# A minibinder against bacterial S-adenosylmethionine decarboxylase

Target, S-adenosylmethionine decarboxylase: MARDDYKRTEINGIKYYGKHLMLTAVACNENLLSIEKLSMFVKEMIPKIDMVSFGDLVIHRFGEGKEVGISAVQLIVTSAITIHTNDGARDMYLDVFSCKWYDENIIVDMVKEFFAPESMHVANVLRR

Starting binder: SAKLTKQQIALVIDAMVDHAMSHYYYMNPDAGPDEPFDYDKARDRAIAFVRSAMKEGPLEEIDQ

Folding the sequences together gives this model.
């Protein structure tokens, strides 16, 4: 019997090579305009979803015109967290891809606590 | 300022391109070969972001 040494996500007894969370948070509060609050959000998320950072958080204001906001990328072992925001709409686009299982409800709860969006759209893509 | 290796910077660029591509096809599930994701544009934008975020001269000094 071959042993699978890859880290994997398992749902209903089916194993996957990774999970990709795509979260859109609409009409967030003023914390979304803050590099410091977004930095805290990412840094607090990583241990809560049992991940390990791989290098420094890269975060900076970016974009032009109506697309101005904050972009952030945090590498984690085997994966990445990416965020793009829009200052005008206060919308957040958050991606978490990982080959290791994580509880996306932790992320959803943190988004509500930090940014209090009016609504969220959550999509999960499982990779076989 | 963030301190990353050249390999980590390449991975950041890859992550940003993957983010853009995933959202493109999620928002456009019927996109076919006549409406492909613009990889080169997304990569150029990711490189511009890294240059802004790092504010390190090495990337611009390489061009001289």
């Amino acid at each position: 019997m071959a042993r699978d040494d890859y880290k994997r996500t398992e749902i209903n007894g089916i194993k996957y090579y990774g999970k990709h969370l795509m979260l859109t948070a609409v009409a967030c509060n003023e914390n979304l305009l803050s590099i410091e609050k977004l930095s805290m959000f990412v840094k607090e998320m990583i241990p809560k979803i049992d991940m390990v950072s791989f290098g420094d958080l890269v975060i900076h204001r970016f974009g032009e015109g109506k697309e101005v906001g904050i972009s952030a990328v945090q590498l984690i072992v085997t994966s990445a967290i990416t965020i793009h925001t829009n200052d005008g709409a206060r919308d957040m686009y958050l991606d978490v891809f990982s080959c290791k299982w994580y509880d996306e409800n932790i992320i959803v709860d943190m988004v509500k606590e930090f940014f209090a969006p009016e609504s969220m759209h959550v999509a999960n893509v499982l990779r076989r | 300022s963030a301190k990353l290796t050249k390999q980590q910077i390449a991975l950041v660029i890859d992550a940003m391109v993957d983010h853009a591509m995933s959202h493109y096809y999620y928002m456009n599930p019927d996109a076919g070969p006549d409406e492909p994701f613009d990889y080169d544009k997304a990569r150029d934008r990711a490189i511009a972001f890294v240059r802004s975020a790092m504010k390190e001269g090495p990337l611009e000094e390489i061009d001289q």

All structures and binding outcomes here were predicted, and none was tested experimentally.

## The two helices

Round 1 made Phe49Leu in the binder's second helix. The modeled complex suggested much looser binding than for the starting design, which remained the running best. Phe49 had lain against target Val58, His60, Phe62 and Ser71, whereas the variant could not be placed reliably. Leucine probably lacked the breadth to cover that patch.

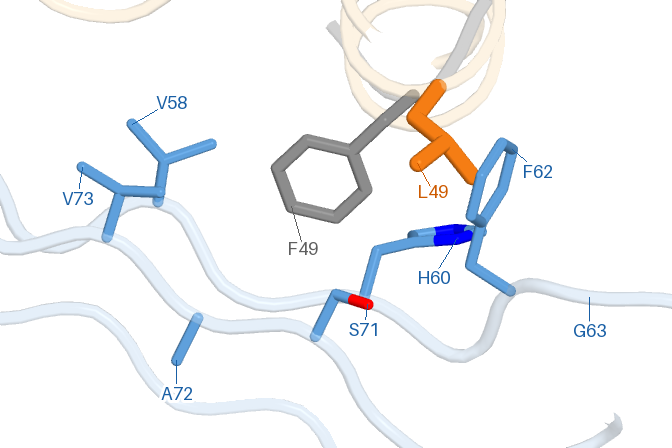
Phe49Leu overlaid on the earlier pose near Val58, His60, Phe62 and Ser71, with the old side chain gray, the new one orange and target residues blue. Here and below, any dashes link polar atoms that lie close in one sampled model; the text follows the consensus of the predictions, so the two can differ.

In round 2, the Gln8Met variant, altered in the first helix, was expected to bind more weakly than the running best and was set aside. Methionine kept glutamine's contacts with target Phe54 and Leu75 and added Gly55, while binder His23 traded target Tyr93 for Met22. These changes did not clearly explain the loss.

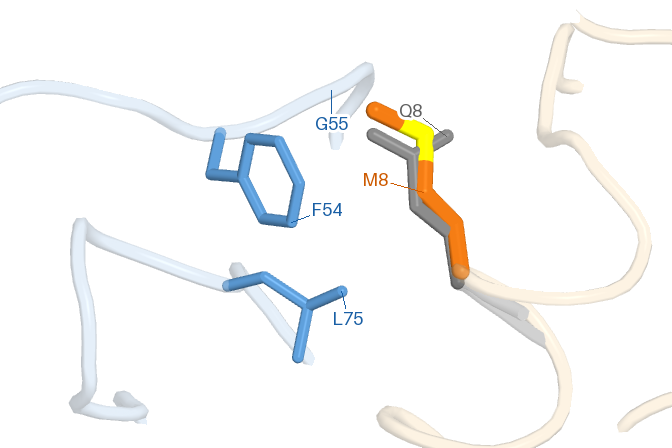
Gln8Met beside target Phe54, Gly55 and Leu75.

Round 3 combined Phe49Arg and Lys55Gln in the second helix. Per the model, the pair probably lowered affinity sharply, and neither was kept. No dependable pose emerged. Replacing the ring at 49 with a charged chain was a plausible cause, but Lys55, which had touched target His60, changed too.

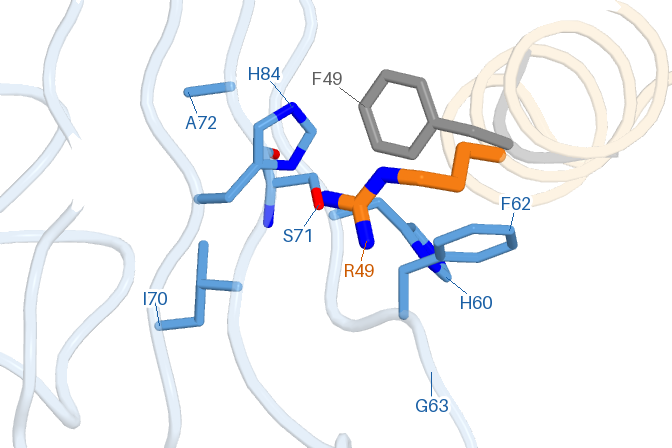
Phe49Arg overlaid on the earlier pose near target His60, Phe62 and Ser71.

## The N-terminal strand and the end of helix 2

Given Lys3Gln in round 4, predicted binding stayed about level, and Lys3 remained. Both residues hydrogen-bonded to target Asp56 through the backbone, so the side chain seemed to matter little.

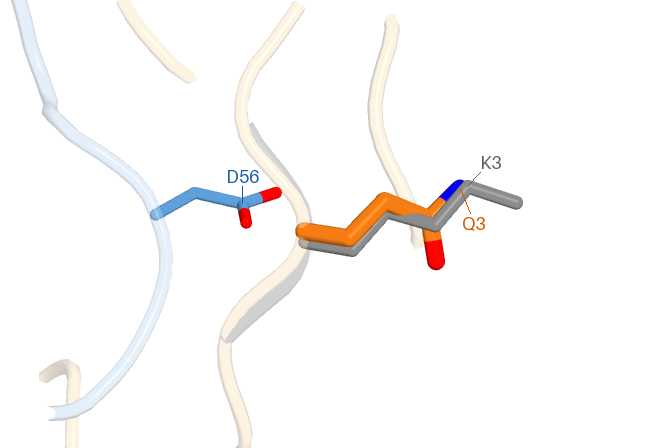
Lys3Gln beside target Asp56.

Round 5 entered Lys55His, and computed binding persisted essentially unchanged, leaving the running best in place. Histidine gave up lysine's contact with target His60, while binder His23 picked up target Met22. The lysine contact appeared dispensable.

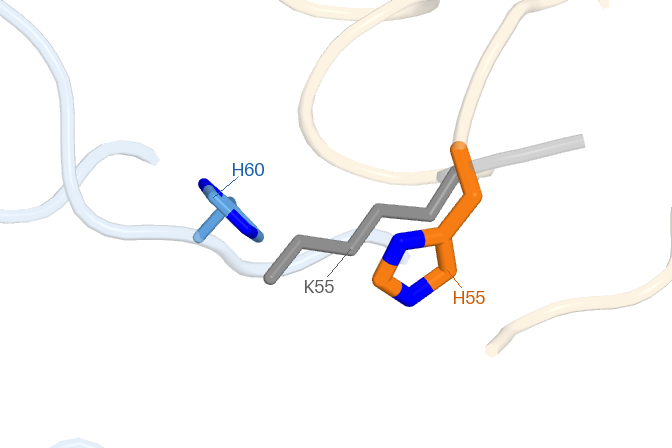
Lys55His near target His60.

For Ala53Phe in round 6, the modeled complex suggested looser binding, and alanine stayed. Alanine had rested on target His60, and phenylalanine reached Val58 as well. The extra contact brought no benefit, perhaps because a small residue let the helix sit closer.

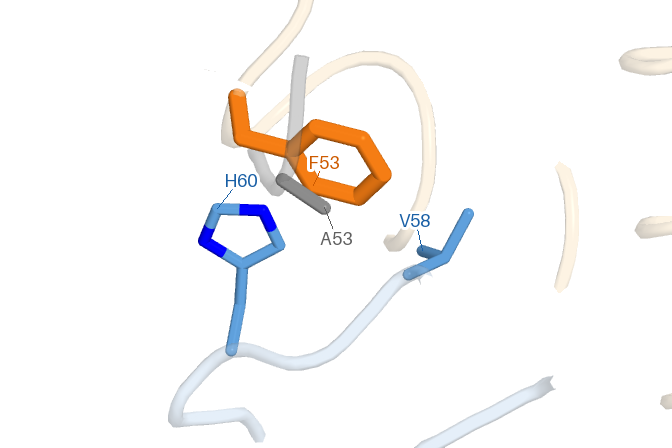
Ala53Phe beside target Val58 and His60.

The Gln8Tyr and Ala53Leu variant of round 7 was expected to bind far more weakly and was discarded. Its pose was uncertain. Both substitutions added bulk, one facing target Phe54 and Leu75 and the other facing His60, so crowding at either site could have been responsible.

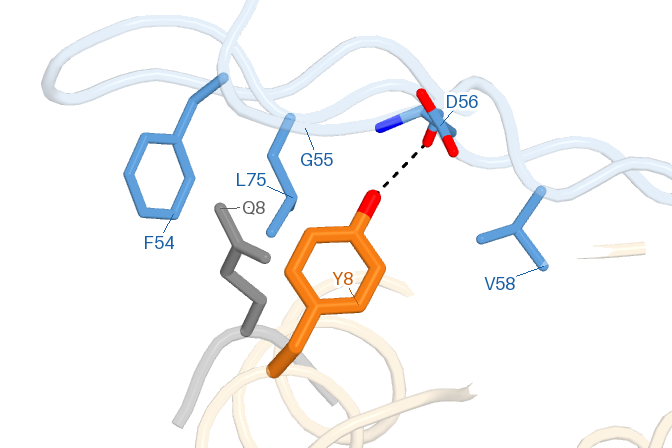
Gln8Tyr among target Phe54, Gly55, Asp56, Val58 and Leu75.

Round 8 tried Leu4Ala in the N-terminal strand. Per the model, it probably cut affinity severely, so leucine was retained. Leu4 had packed against target Val58, and the shortened variant found no convincing placement. That hydrophobic contact likely helped anchor this end of the binder.

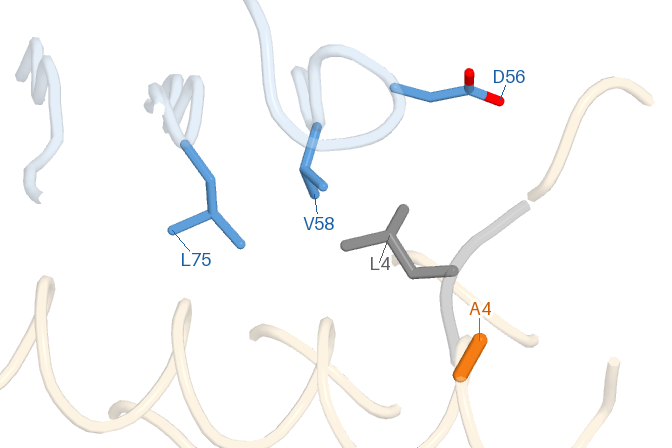
Leu4Ala overlaid on the earlier pose near target Asp56, Val58 and Leu75.

## The target's sheet from His60 to Arg127

Given His19Gln and Ser22Tyr in round 9, both in the first helix, predicted binding rose, and this variant became the running best. His19 had hydrogen-bonded to target Thr82 and Asp95. Glutamine kept both bonds and added one to His84, though it no longer touched Tyr93. Ser22 had only grazed the target, whereas tyrosine lay against His20, Val125 and Arg127 and hydrogen-bonded to that arginine.

Salt bridges also appeared from binder Asp18 to target Arg127 and from binder Arg45 to target Glu67. Wider coverage and added polar pairing offered a likely explanation, but neither substitution could be credited alone.

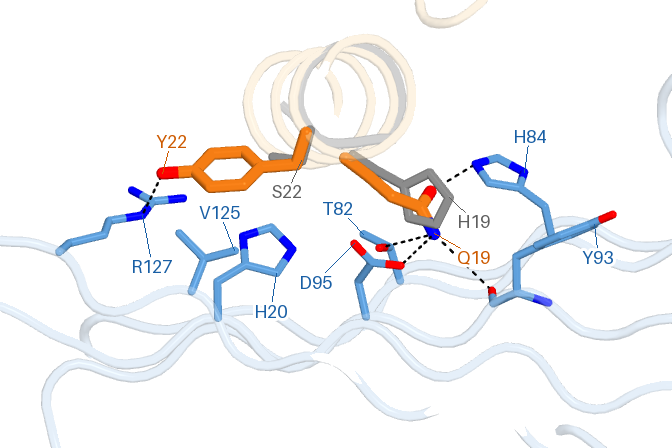
His19Gln and Ser22Tyr facing target His20, Thr82, His84, Asp95, Val125 and Arg127.

Round 10 entered Met16His in the same helix. Computed binding deteriorated relative to the running best, and methionine stayed. Both residues touched target Val73, but a polar ring probably suited that nonpolar side chain less well. Among other shifts, the binder lost Asp18's salt bridge to Arg127 and Gln19's hydrogen bond to His84.

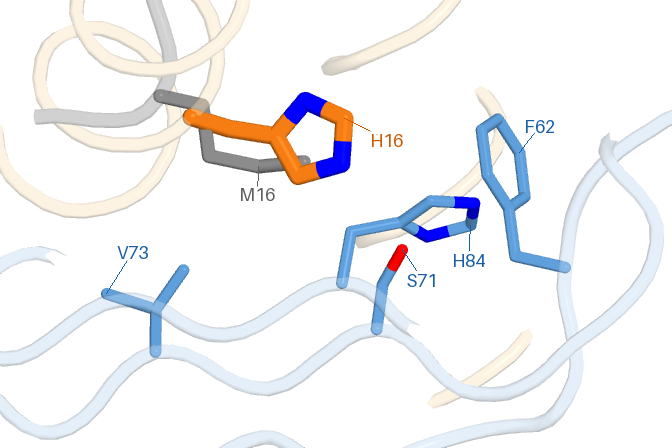
Met16His near target Phe62, Ser71, Val73 and His84.

For Tyr22Lys in round 11, the modeled complex suggested looser binding, so tyrosine remained. Lysine still touched target His20 but lost Val125 and Arg127, and the salt bridge from binder Asp18 disappeared. A positive charge so near Arg127 was probably unfavorable.

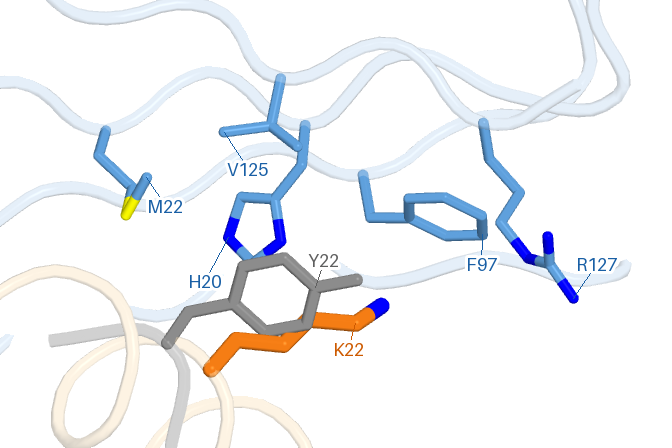
Tyr22Lys near target His20, Val125 and Arg127.

The Ala53Gln variant of round 12 was expected to bind much more weakly than the running best and was dropped. Glutamine kept the contact with target His60 and even added a hydrogen bond, so the contacts did not account for the result. Together with Ala53Phe, it suggested that this position tolerated larger side chains poorly, whether polar or not.

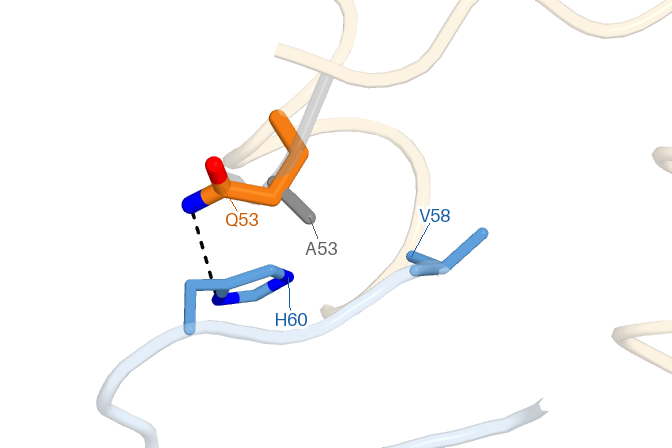
Ala53Gln beside target Val58 and His60.

Round 13 made His23Arg in the first helix. Per the model, it probably boosted affinity, and it joined the running best. Histidine had packed against target Met22, Tyr93 and Asp95, with a hydrogen bond to the aspartate. Arginine kept that packing, formed a salt bridge with Asp95, and hydrogen-bonded to Thr24 and the backbones of Leu23 and Leu94. Its reach, charge and multiple donors seemed well matched to this cluster of acceptors.

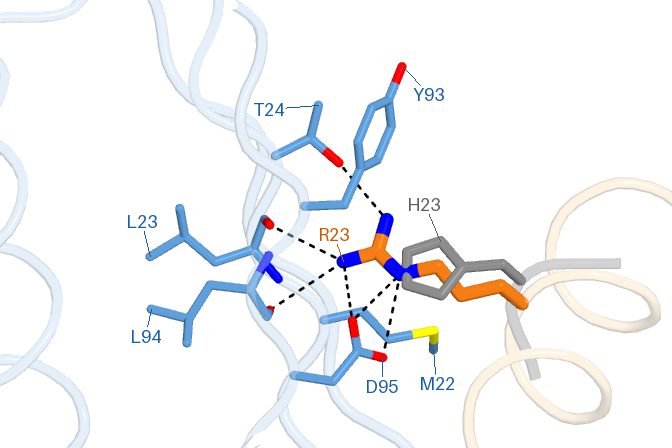
His23Arg among target Met22, Leu23, Thr24, Tyr93, Leu94 and Asp95.

Given Tyr22Glu in round 14, predicted binding stayed roughly level, and the running best kept tyrosine. Glutamate lost target Val125 but still touched His20 and made a salt bridge with Arg127. Charge pairing apparently made up for the missing ring. Read beside Tyr22Lys, this suggested that engaging Arg127 mattered more than aromaticity.

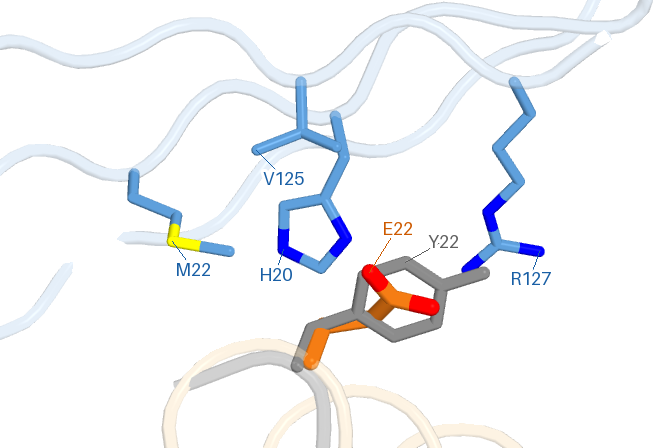
Tyr22Glu near target His20, Val125 and Arg127.

## The Leu75 patch and the loop after helix 2

Round 15 entered Gln8Asn with Ala15Met. Computed binding deteriorated greatly, and both were discarded. The shorter asparagine scarcely reached target Phe54 and Leu75, while methionine pressed against Leu75 and Ala80 where alanine had made little contact. Binder Gln19 shifted toward Ala80 and Thr82, losing its hydrogen bonds to His84 and Asp95, and Tyr22 left Val125. Lost packing at 8, added bulk at 15, or both may have displaced the helix.

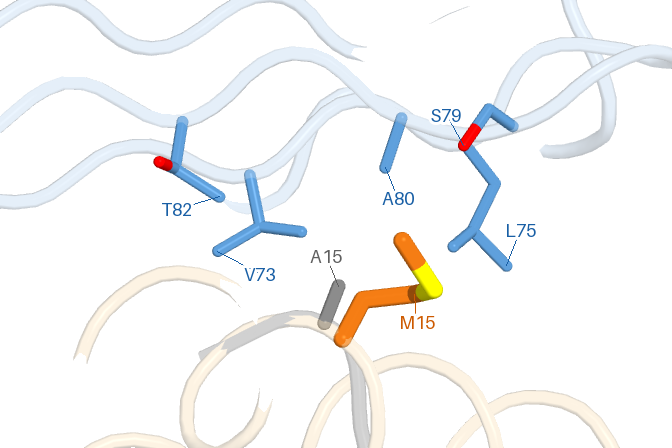
Ala15Met near target Val73, Leu75, Ala80 and Thr82.

For Pro58Ser in round 16, in the loop after the second helix, the modeled complex suggested tighter binding, and the substitution was kept. Proline had made no lasting target contact, whereas serine touched His60 and hydrogen-bonded to it. Binder Ser52 gained target Phe62, and binder Ala2 and Leu4 gained Asp56. A more flexible loop with a small polar residue may have settled more easily against His60.

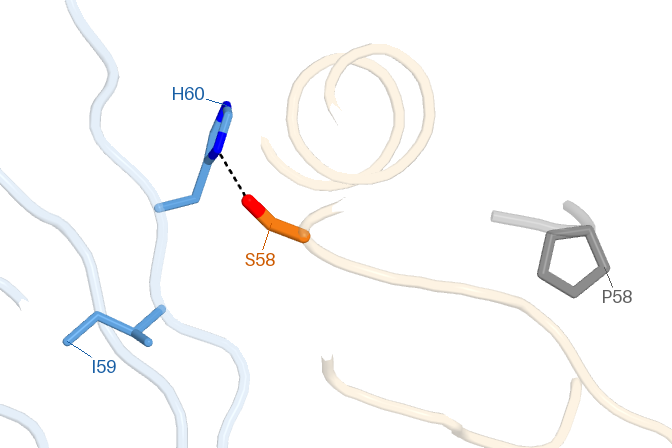
Pro58Ser beside target Ile59 and His60, with the old binder overlaid on the new pose.

## What the target wants from a binder

The best design carried His19Gln, Ser22Tyr, His23Arg and Pro58Ser. It had a confidently modeled interface and was predicted to bind far better than the start.

Final binder: SAKLTKQQIALVIDAMVDQAMYRYYYMNPDAGPDEPFDYDKARDRAIAFVRSAMKEGSLEEIDQ

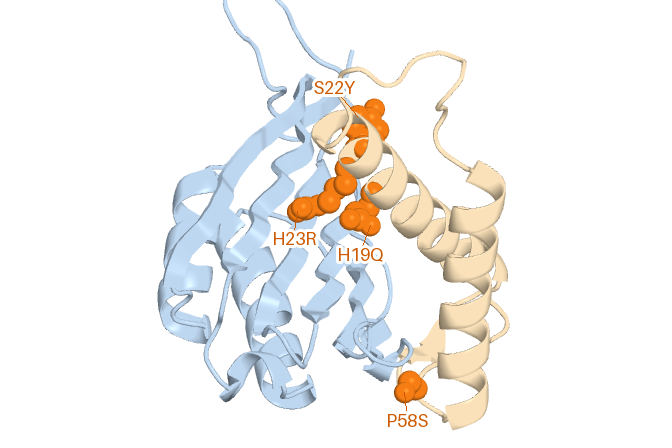
The whole final complex, with the target pale blue, the binder pale orange and the side chains that differ from the start as orange spheres.

The predictions favored nonpolar anchors on the target's sheet: binder Phe49 over Val58, His60 and Phe62, Leu4 on Val58, and Met16 on Val73. Binder Leu11, Val12 and Tyr26 also packed against the target but were never varied. Glutamine at 8, facing Phe54 and Leu75, was not bettered.

Around target Asp95, the predictions favored arginine at binder position 23 and a hydrogen-bonding glutamine at 19, though the latter was only introduced alongside Tyr22. Position 22 did best with a partner for target Arg127, either tyrosine or glutamate. Near target His60, alanine at 53 and serine at 58 were preferred, while positions 3 and 55 each tolerated a substitution.

The predictions argued against shrinking Leu4 or Phe49, putting histidine at 16, placing lysine beside target Arg127, or enlarging Ala53, even when the larger residue added a contact.